Reshaping a nanobody against a bacterial DUF1902 protein

An arginine stands out from a helix of the target, a bacterial DUF1902 domain-containing protein, offering both a positive charge and a long hydrocarbon stem to pack against. A tyrosine lies a turn away, and a strand and its flanking loops complete the site.

Target sequence: MEYIIKINWDNEAGVWIATSDDIRGLVLESGSIDALMERVRYAVPDLLQENNQIPHNQTTLHFCAEKSERMYA

Starting nanobody: QVQLQESGGGLVQPGGSLRLSCAASGRTSSRDDMSWFRQAPGKEREFVAVAFGSGGFTFYADSVQGRFTVSRDDAKNTVYLQMNSLKPEDTAVYYCAIVPYDSSIYEPKYWGQGTQVTVSS

Co-folded model of the target and the binder:
């Protein structure tokens, strides 16, 4: 079973934000992607229990990070 | 530039309860993670629980899961640890710690001086 974690840059807040369509209520932020991935890793077990979602023995977290920047010449 | 002060430790019988508090002062952010660690005599300091600064999530060490509850009051810059069903193995100095939300690596940066918890009959 694979859970998709989307990491997007929030220009207004100046942080990376992690969300997931597969894990209801997952919303975490950090100024560092590395720190954010660790926060997600710690939060997922507790959140799955709170959501009454059944954990899978072969669960994988798949992180996808995107950032768009405008370039001016 | 951040000071942490734990309180609420003491002597308690097995099966009893205690509630620890840790007040943070200085340059803090509600986005920071606030955590508890403990150190028993002759042992290395170990993770106990964390209250993440966003999302309202918590996480616990296996040894305390179901018995301890971490919570925070951001208006008071305070993290709490409710410890129930205490065992002699929980005897330790308990420290609170802060992981800044913008750290380059995920590890505690600021530590309190600790509060002693002793579980003995």
């Amino acid at each position: 079973m694979e859970y998709i974690i989307k990491i997007n840059w929030d220009n207004e807040a100046g942080v990376w934000i992690a969300t997931s369509d597969d894990i209801r209520g997952l919303v975490l932020e950090s100024g560092s992607i590395d720190a954010l991935m660790e926060r997600v890793r710690y939060a997922v077990p507790d959140l799955l229990q709170e959501n009454n979602q059944i954990p899978h023995n072969q669960t994988t977290l798949h992180f996808c990070a995107e950032k768009s920047e405008r370039m001016y010449a | 530039q951040v000071q942490l002060q734990e309180s609420g430790g003491g002597l308690v019988q097995p099966g009893g309860s205690l509630r620890l508090s840790c007040a943070a002062s200085g340059r803090t952010s509600s986005r920071d993670d606030m955590s508890w660690f403990r150190q028993a005599p002759g042992k290395e300091r170990e993770f106990v629980a964390v209250a993440f600064g966003s999302g309202g999530f918590t996480f616990y060490a296996d040894s305390v899961q179901g018995r301890f509850t971490v919570s925070r009051d951001d208006a008071k810059n305070t993290v709490y640890l409710q410890m129930n069903s205490l065992k002699p193995e929980d005897t330790a100095v308990y420290y609170c710690a802060i992981v800044p939300y913008d750290s380059s690596i995920y590890e505690p940066k600021y530590w309190g001086q600790g509060t002693q918890v002793t579980v003995s009959s």

The structures and outcomes here all come from computation, and experiments might show different effects on binding. Numbering runs sequentially along each chain and follows no antibody scheme.

The arginine is the target's Arg39, and the tyrosine is its Tyr42. Each round alters the parent sequence, meaning the best design so far, and is compared with it. Swapped residues always belong to the nanobody, and the partners they touch belong to the target.

Round 1. D33E lengthens the CDR1 aspartate that forms a salt bridge with Arg39, while Y106S removes a CDR3 ring lying against Ala35, Glu38, Arg39 and Tyr42. The modelled interaction gets weaker, so the parent stays. No reliable pose emerges. Serine is probably too small to cover that stretch of helix, though the longer acid could also be responsible.

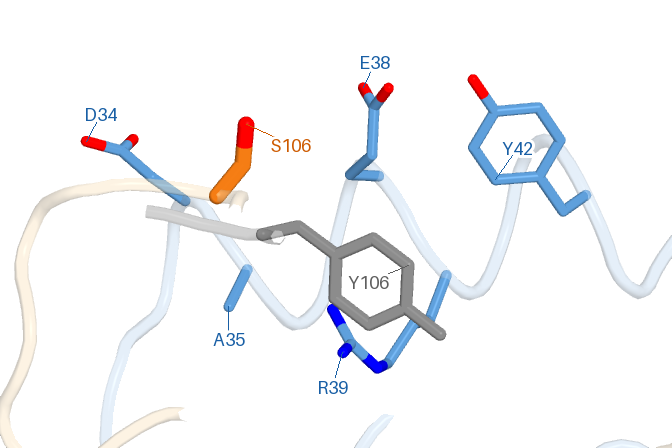
Y106S beside Ala35, Glu38, Arg39 and Tyr42, with the old side chain in gray, the new one in orange and the target's residues in blue. Only one of the repeated predictions is pictured each time, with dashes for its possible hydrogen bonds; some don't hold up in repeat predictions, and the text doesn't count them.

Round 2. F57H, Y101W, S103G and S104T come together. Phe57 in CDR2 rests on Leu26, Leu28, Ala43 and Leu47. In CDR3, Tyr101 touches Val15 and hydrogen-bonds through its backbone to Ser30 and Gly31, Ser103 grazes Ser32 and Ala35, and the Ser104 backbone bonds to Ser32. The result is a weaker modelled interaction, and the swaps are dropped. With the binding position uncertain, no single cause can be identified.

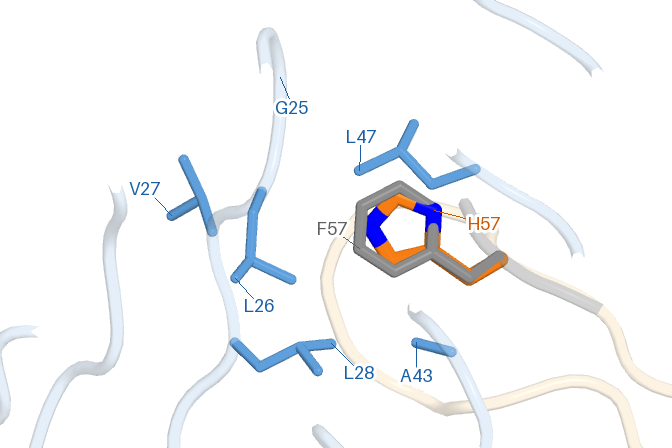
F57H laid onto the parent's pose, near the target's Leu26, Leu28, Ala43 and Leu47.

Round 3. F52H, S54Y, F57L and F59Y all fall in CDR2. Phe52 lies against Arg39, Tyr42 and Ala43, and Ser54 bonds to the Glu29 backbone. Phe57 covers the leucine-rich patch, while Phe59 touches Tyr42 and Pro45. Together they weaken the modelled interaction and are discarded. The model cannot place the variant with confidence, perhaps because so much of the loop's surface changes shape at once.

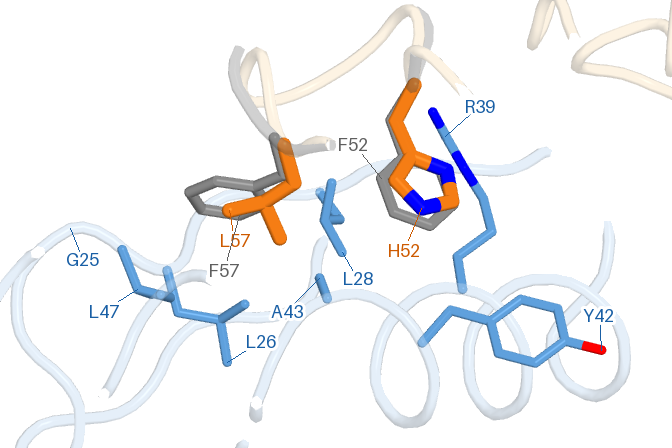
F57L and F52H overlaid on the parent's pose, with the target's Leu28, Arg39, Tyr42, Ala43 and Leu47.

Round 4. F57H alone replaces the ring that contacts Leu26, Leu28, Ala43 and Leu47. The modelled interaction weakens, leaving the parent unchanged. There is no dependable structure to inspect. Histidine is smaller and more polar than phenylalanine, and in this particular parent it may not make up for the hydrophobic contact given away.

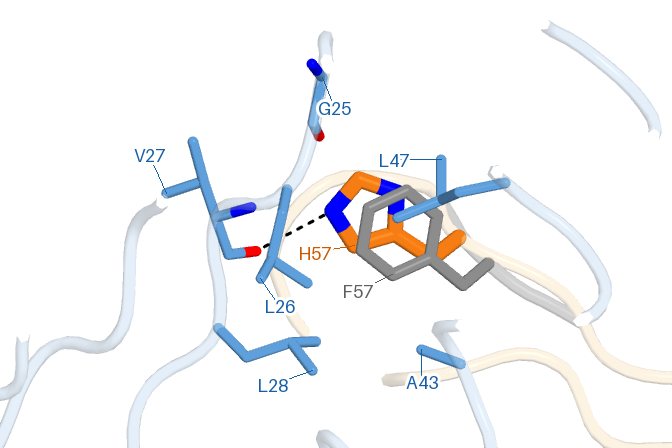
F57H among the target's Gly25, Leu26, Val27, Leu28, Ala43 and Leu47.

Round 5. The swaps are F52D, F57I, D102S and Y106V. Phe52 and Tyr106 both lean on Arg39 and Tyr42, Phe57 sits on the leucines, and Asp102 in CDR3 only brushes Gly31. This variant's modelled interaction is weaker, and it is set aside. Its pose is unresolved, but stripping out three aromatic rings plausibly leaves too little surface against the helix.

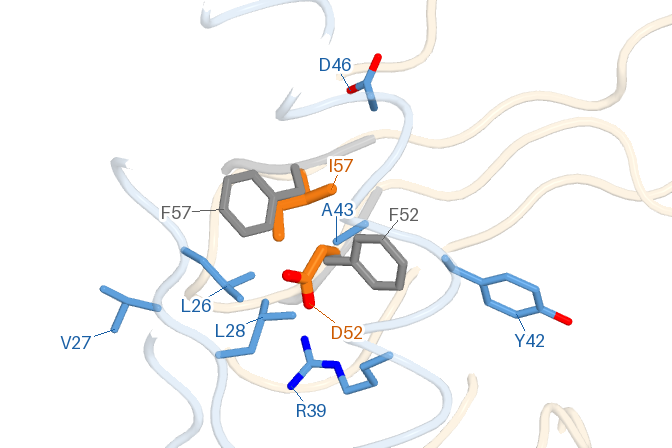
F57I and F52D placed on the parent's pose, near the target's Leu26, Leu28, Arg39, Tyr42 and Ala43.

Round 6. R31G, F52Y, S54D and S104L span all three CDRs. The nanobody's Arg31 forms a salt bridge with Glu29, and Ser54 bonds to that glutamate's backbone. Phe52 meets the helix, and the Ser104 backbone bonds to Ser32. Again the modelled interaction gets weaker and the parent stands. No convincing complex is found. Removing a positive charge and adding a negative one beside Glu29 may contribute.

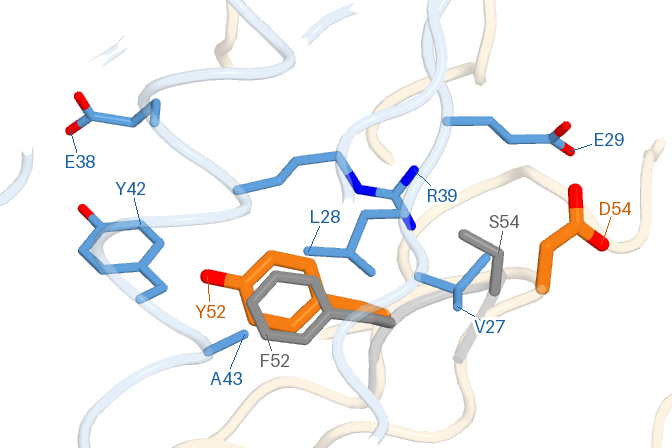
F52Y and S54D superimposed on the parent's pose, with the target's Leu28, Glu29, Arg39 and Tyr42.

Round 7. F59L trims the ring touching Tyr42 and Pro45, while Y101F, S103A and Y106F each remove a hydroxyl from CDR3. Tyr101 sits at Val15, Ser30 and Gly31, Ser103 skims Ser32 and Ala35, and Tyr106 spreads along the helix. The modelled interaction gets stronger, and this becomes the parent sequence.

Phe101 keeps the backbone bonds and now packs against Ser30 and Gly31 as well as Val15. The backbones of the nanobody's Ala103 and Pro100 bond to Arg39, and its Asp102 packs against Gly31 and bonds through its backbone to Ser32. Leu59 and Phe106 pack only on Tyr42, while Phe52 gives up Tyr42 and Ala43, and Phe57 gives up Leu26. CDR3 seems to resettle around Arg39, a gain that cannot be assigned to any one swap.

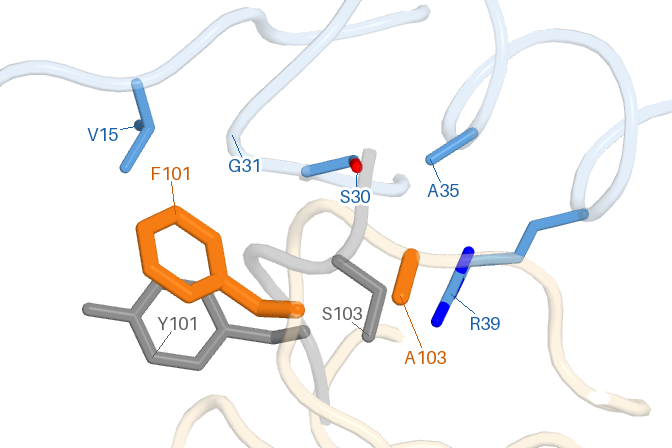
Y101F and S103A with the target's Val15, Ser30, Gly31, Ala35 and Arg39.

Round 8. L59H puts a polar ring in place of the leucine resting on Tyr42. The modelled interaction is essentially unchanged, so the parent keeps Leu59. Histidine packs against the same tyrosine, apparently trading one contact for an equivalent one.

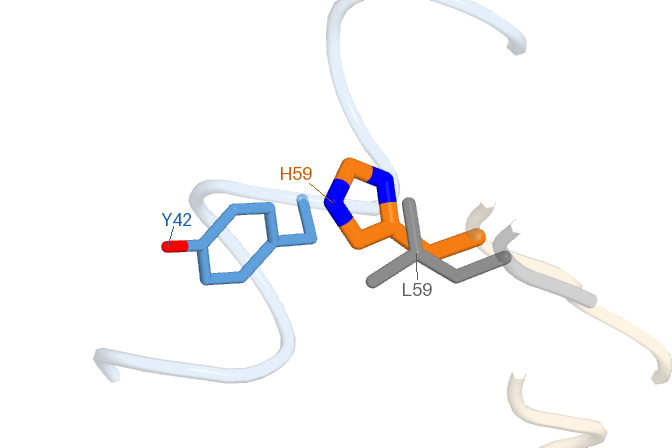
L59H next to the target's Tyr42.

Round 9. R31K, D33N, L59Y and P100S are tested together. In this parent, Arg31 bonds to the Ala13 backbone, Asp33 pairs with Arg39, Leu59 touches Tyr42, and the Pro100 backbone bonds to Arg39. The modelled interaction becomes much weaker, and none is kept. The pose is no longer trustworthy. Asparagine cannot form a salt bridge and serine lacks proline's rigidity, so the hold on Arg39 may suffer from both.

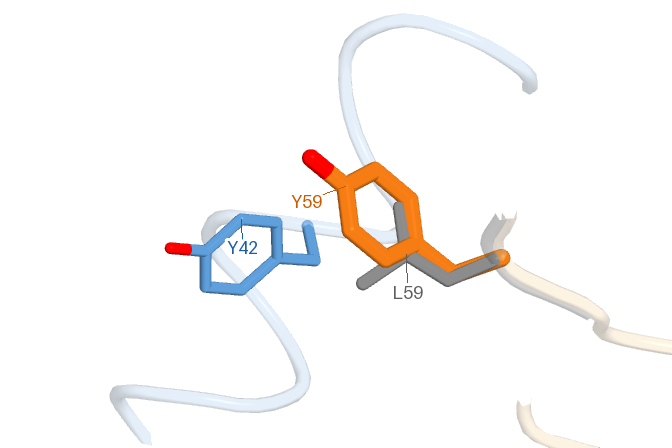
L59Y laid onto the parent's pose beside the target's Tyr42.

Round 10. V99Y, P100W, D102Q and I105D rework CDR3. Val99 grazes Arg39, Pro100 bonds to it, and Asp102 contacts Gly31 and Ser32. Ile105 packs against Arg39 and Tyr42, with its backbone bonded to Glu38. A large drop in modelled strength rules the set out. The model settles on no clear arrangement. Bulky rings could crowd Arg39, and a new acid near Glu38 could be repelled.

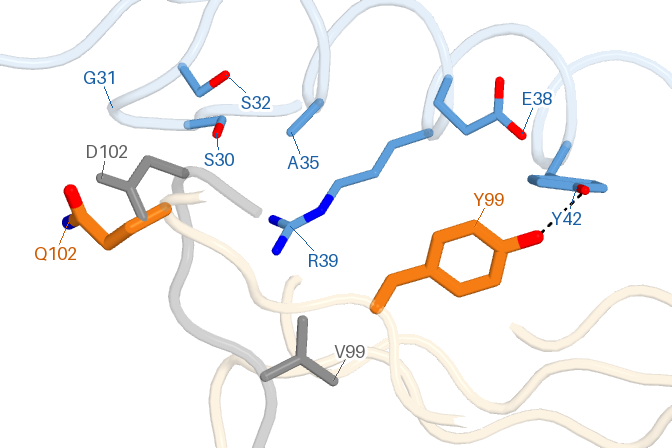
D102Q and V99Y with the target's Gly31, Ser32, Glu38 and Arg39.

Round 11. D33T replaces the acid paired with Arg39, and G55V adds a branched side chain where CDR2 passes lightly over Val27 and Leu28. The modelled interaction is far weaker, and the parent remains. No firm pose results. The missing charge is one likely cause, though valine may also resist a backbone shape that glycine adopts easily.

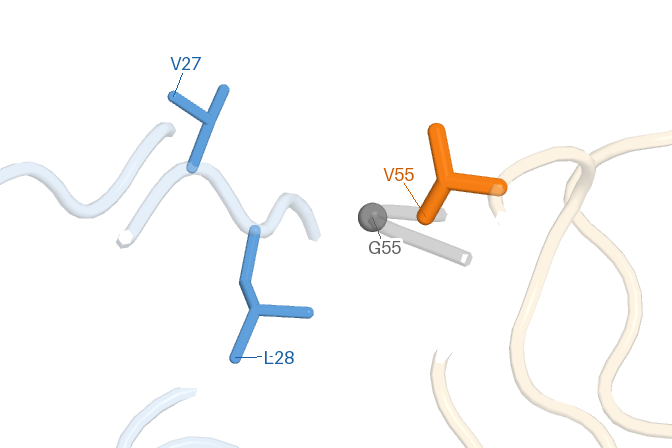
G55V overlaid on the parent's pose, near the target's Val27 and Leu28.

Round 12. D102Y, A103G, S104Y and F106L alter the stretch of CDR3 in which Asp102 meets Gly31 and Ser32, the Ala103 backbone bonds to Arg39, Ser104 bonds to Glu38, and Phe106 touches Tyr42. The modelled interaction weakens sharply, so these go no further. The complex is too uncertain to read, but two tyrosines may not fit where short side chains lay close to the target.

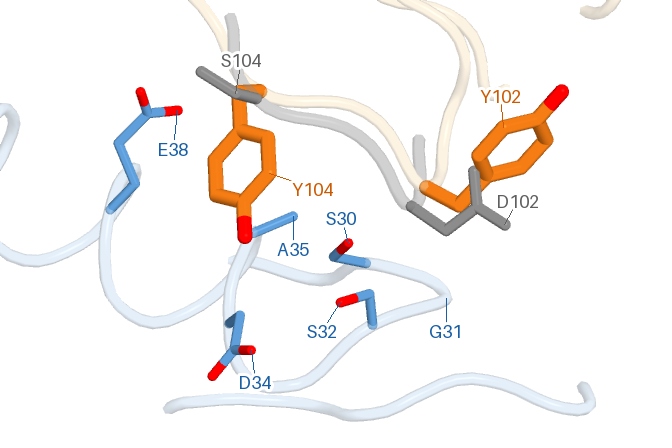
D102Y and S104Y beside the target's Gly31, Ser32, Ala35 and Glu38.

Round 13. I105R changes only the isoleucine that packs against Arg39 and Tyr42 and bonds through its backbone to Glu38. The modelled interaction gets much weaker, and Ile105 stays. The variant has no reliable placement. Although an arginine might pair with Glu38, it also brings positive charge toward Arg39, and the position probably suits a compact hydrophobic group better.

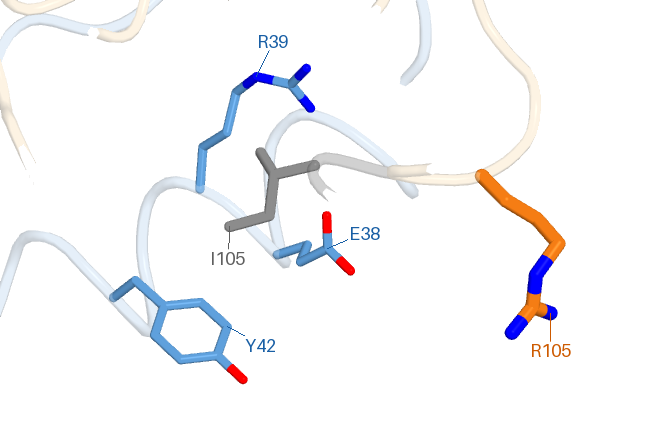
I105R placed on the parent's pose, with the target's Glu38, Arg39 and Tyr42.

Round 14. F57H and F101H turn two phenylalanines into histidines. Phe57 now contacts Leu28, Ala43 and Leu47, while Phe101 lies against Val15, Ser30 and Gly31, with backbone bonds to the latter two. The modelled interaction strengthens, and both swaps enter the parent sequence.

His57 preserves the packing. His101 leaves Val15 but keeps its packing and backbone bond at Ser30, and its side chain bonds to the Gly31 backbone. The nanobody's Ile105 gains contact with Glu38, while its Asp102 loses the bond to Ser32. A ring that can also hydrogen-bond plausibly suits the exposed backbone near position 101. Since F57H alone was unfavorable in round 4, either F101H outweighs it or the altered parent accommodates it better.

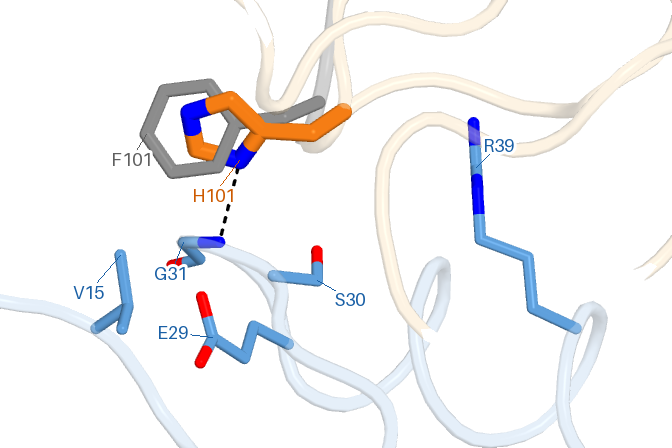
F101H with the target's Val15, Glu29, Ser30, Gly31 and Arg39.

Round 15. L59H returns in the new parent, where Leu59 still rests on Tyr42. This time the modelled interaction gets stronger, and the swap is carried forward. His59 both packs against Tyr42 and bonds to its backbone. Elsewhere on the nanobody, His57 bonds to the Gly25 backbone, Phe52 regains Ala43 and Arg31 packs against Glu29, though Ile105 loses its packing on Glu38. The contrast with round 8 suggests that the intervening histidines let CDR2 sit where these bonds can form.

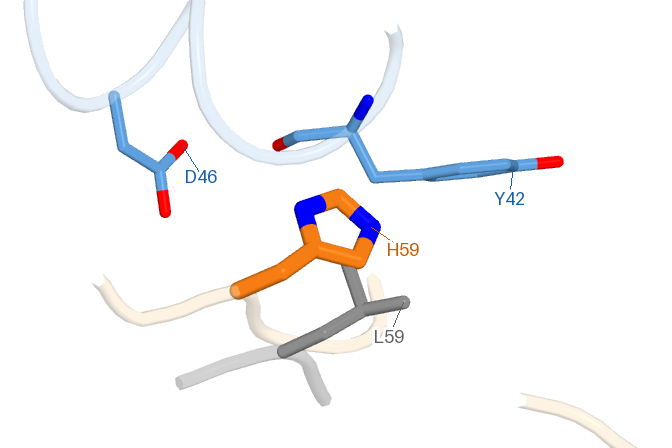
L59H near the target's Tyr42 and Asp46.

Round 16. D33P, S54R, G55E and S104R replace four small residues. Asp33 pairs with Arg39, Ser54 packs against Glu29 and bonds to its backbone, Gly55 brushes Val27, and Ser104 bonds to Glu38. The modelled interaction falls steeply in strength, and the parent is retained. No credible pose remains. Proline forfeits the salt bridge, and the long charged side chains may lack room.

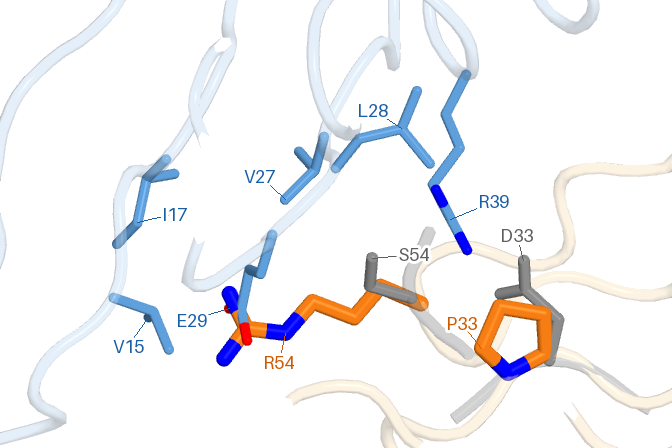
S54R and D33P superimposed on the parent's pose, with the target's Val15, Val27, Glu29 and Arg39.

Round 17. F52T shrinks the ring lying among Leu28, Arg39 and Ala43. The modelled interaction is much weaker, so Phe52 stays. Threonine reaches only Leu28. The nanobody's His57 and His59 also lose their bonds to the Gly25 and Tyr42 backbones, and its Arg31 stops packing against Glu29. The ring appears to fill the space between strand and helix and to steady the contacts around it.

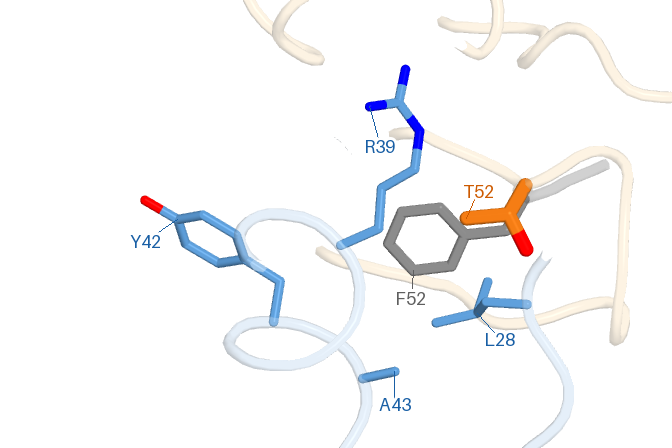
F52T among the target's Leu28, Arg39, Tyr42 and Ala43.

Round 18. D33Y, on its own, replaces the salt-bridge partner of Arg39. The modelled interaction weakens greatly, and the swap is rejected. The model cannot dock the variant with confidence. Lost charge and added bulk could both matter. The glutamate variant of round 1 was also weaker, so side-chain length may count as well, although that swap was not tested alone.

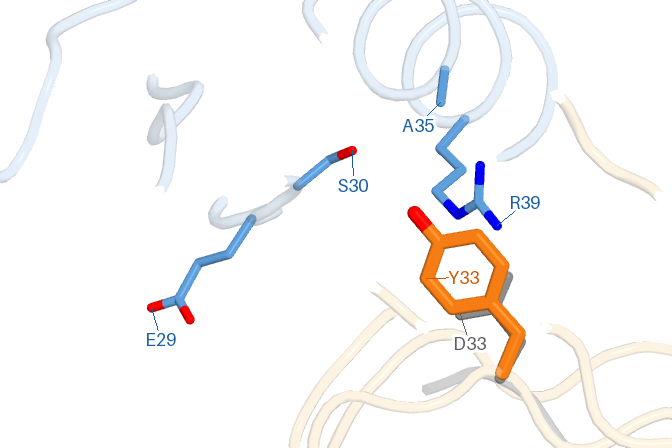
D33Y laid onto the parent's pose, near the target's Glu29, Ser30, Ala35 and Arg39.

Round 19. F106L exchanges the ring resting on Tyr42 for a branched aliphatic side chain. A weaker modelled interaction leaves Phe106 in place. Leucine only just reaches Tyr42, suggesting that hydrophobic character is not enough here without the ring's length and flat face.

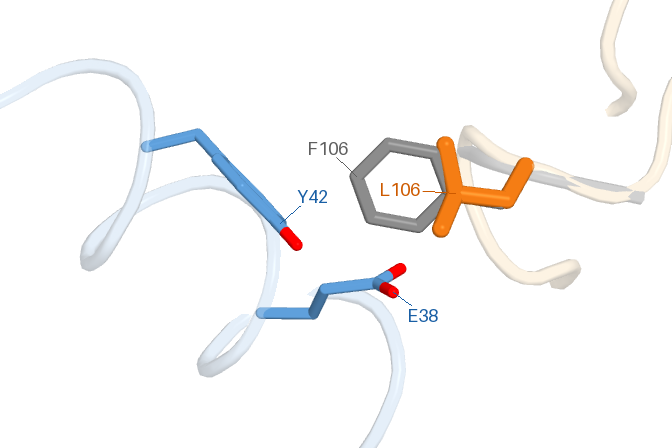
F106L beside the target's Glu38 and Tyr42.

The best design overall comes from round 15 and differs from the start by F57H, F59H, Y101H, S103A and Y106F. Its modelled interaction is far stronger than the starting nanobody's, and its interface is predicted with confidence.

Final nanobody: QVQLQESGGGLVQPGGSLRLSCAASGRTSSRDDMSWFRQAPGKEREFVAVAFGSGGHTHYADSVQGRFTVSRDDAKNTVYLQMNSLKPEDTAVYYCAIVPHDASIFEPKYWGQGTQVTVSS

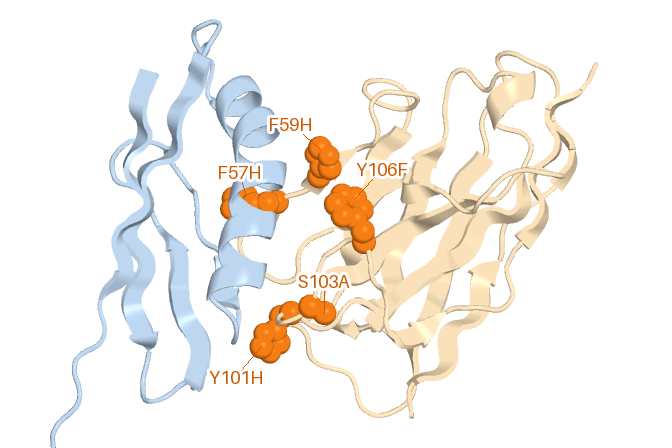
The whole final complex, with the target in pale blue, the nanobody in pale orange and the side chains that differ from the start as orange spheres.

Against this target, the predictions favor a binder that surrounds Arg39. The nanobody supplies a short acid at position 33, backbone hydrogen bonds from Pro100 and Ala103, and hydrophobic packing from Phe52 and Ile105. The target's Tyr42 is best met by Ile105 together with a phenylalanine at 106. Nearer the edges, the nanobody's Arg31 and Ser54 engage Glu29 and its Ser104 bonds to Glu38, though none of these was varied alone.

At binder positions 57, 59 and 101, the predictions favor histidines that pack while bonding to exposed target backbone, at Gly25 and Val27, Tyr42, and Gly31 respectively. That preference depends on context, so these are best treated as a set. The clearest things to avoid are a bulky neutral residue at 33, a small one at 52, a positive charge at 105 and loss of the ring at 106. With less certainty, the predictions also discourage large side chains at 54, 55, 100, 102 and 104, where the binder's loops run close to the target.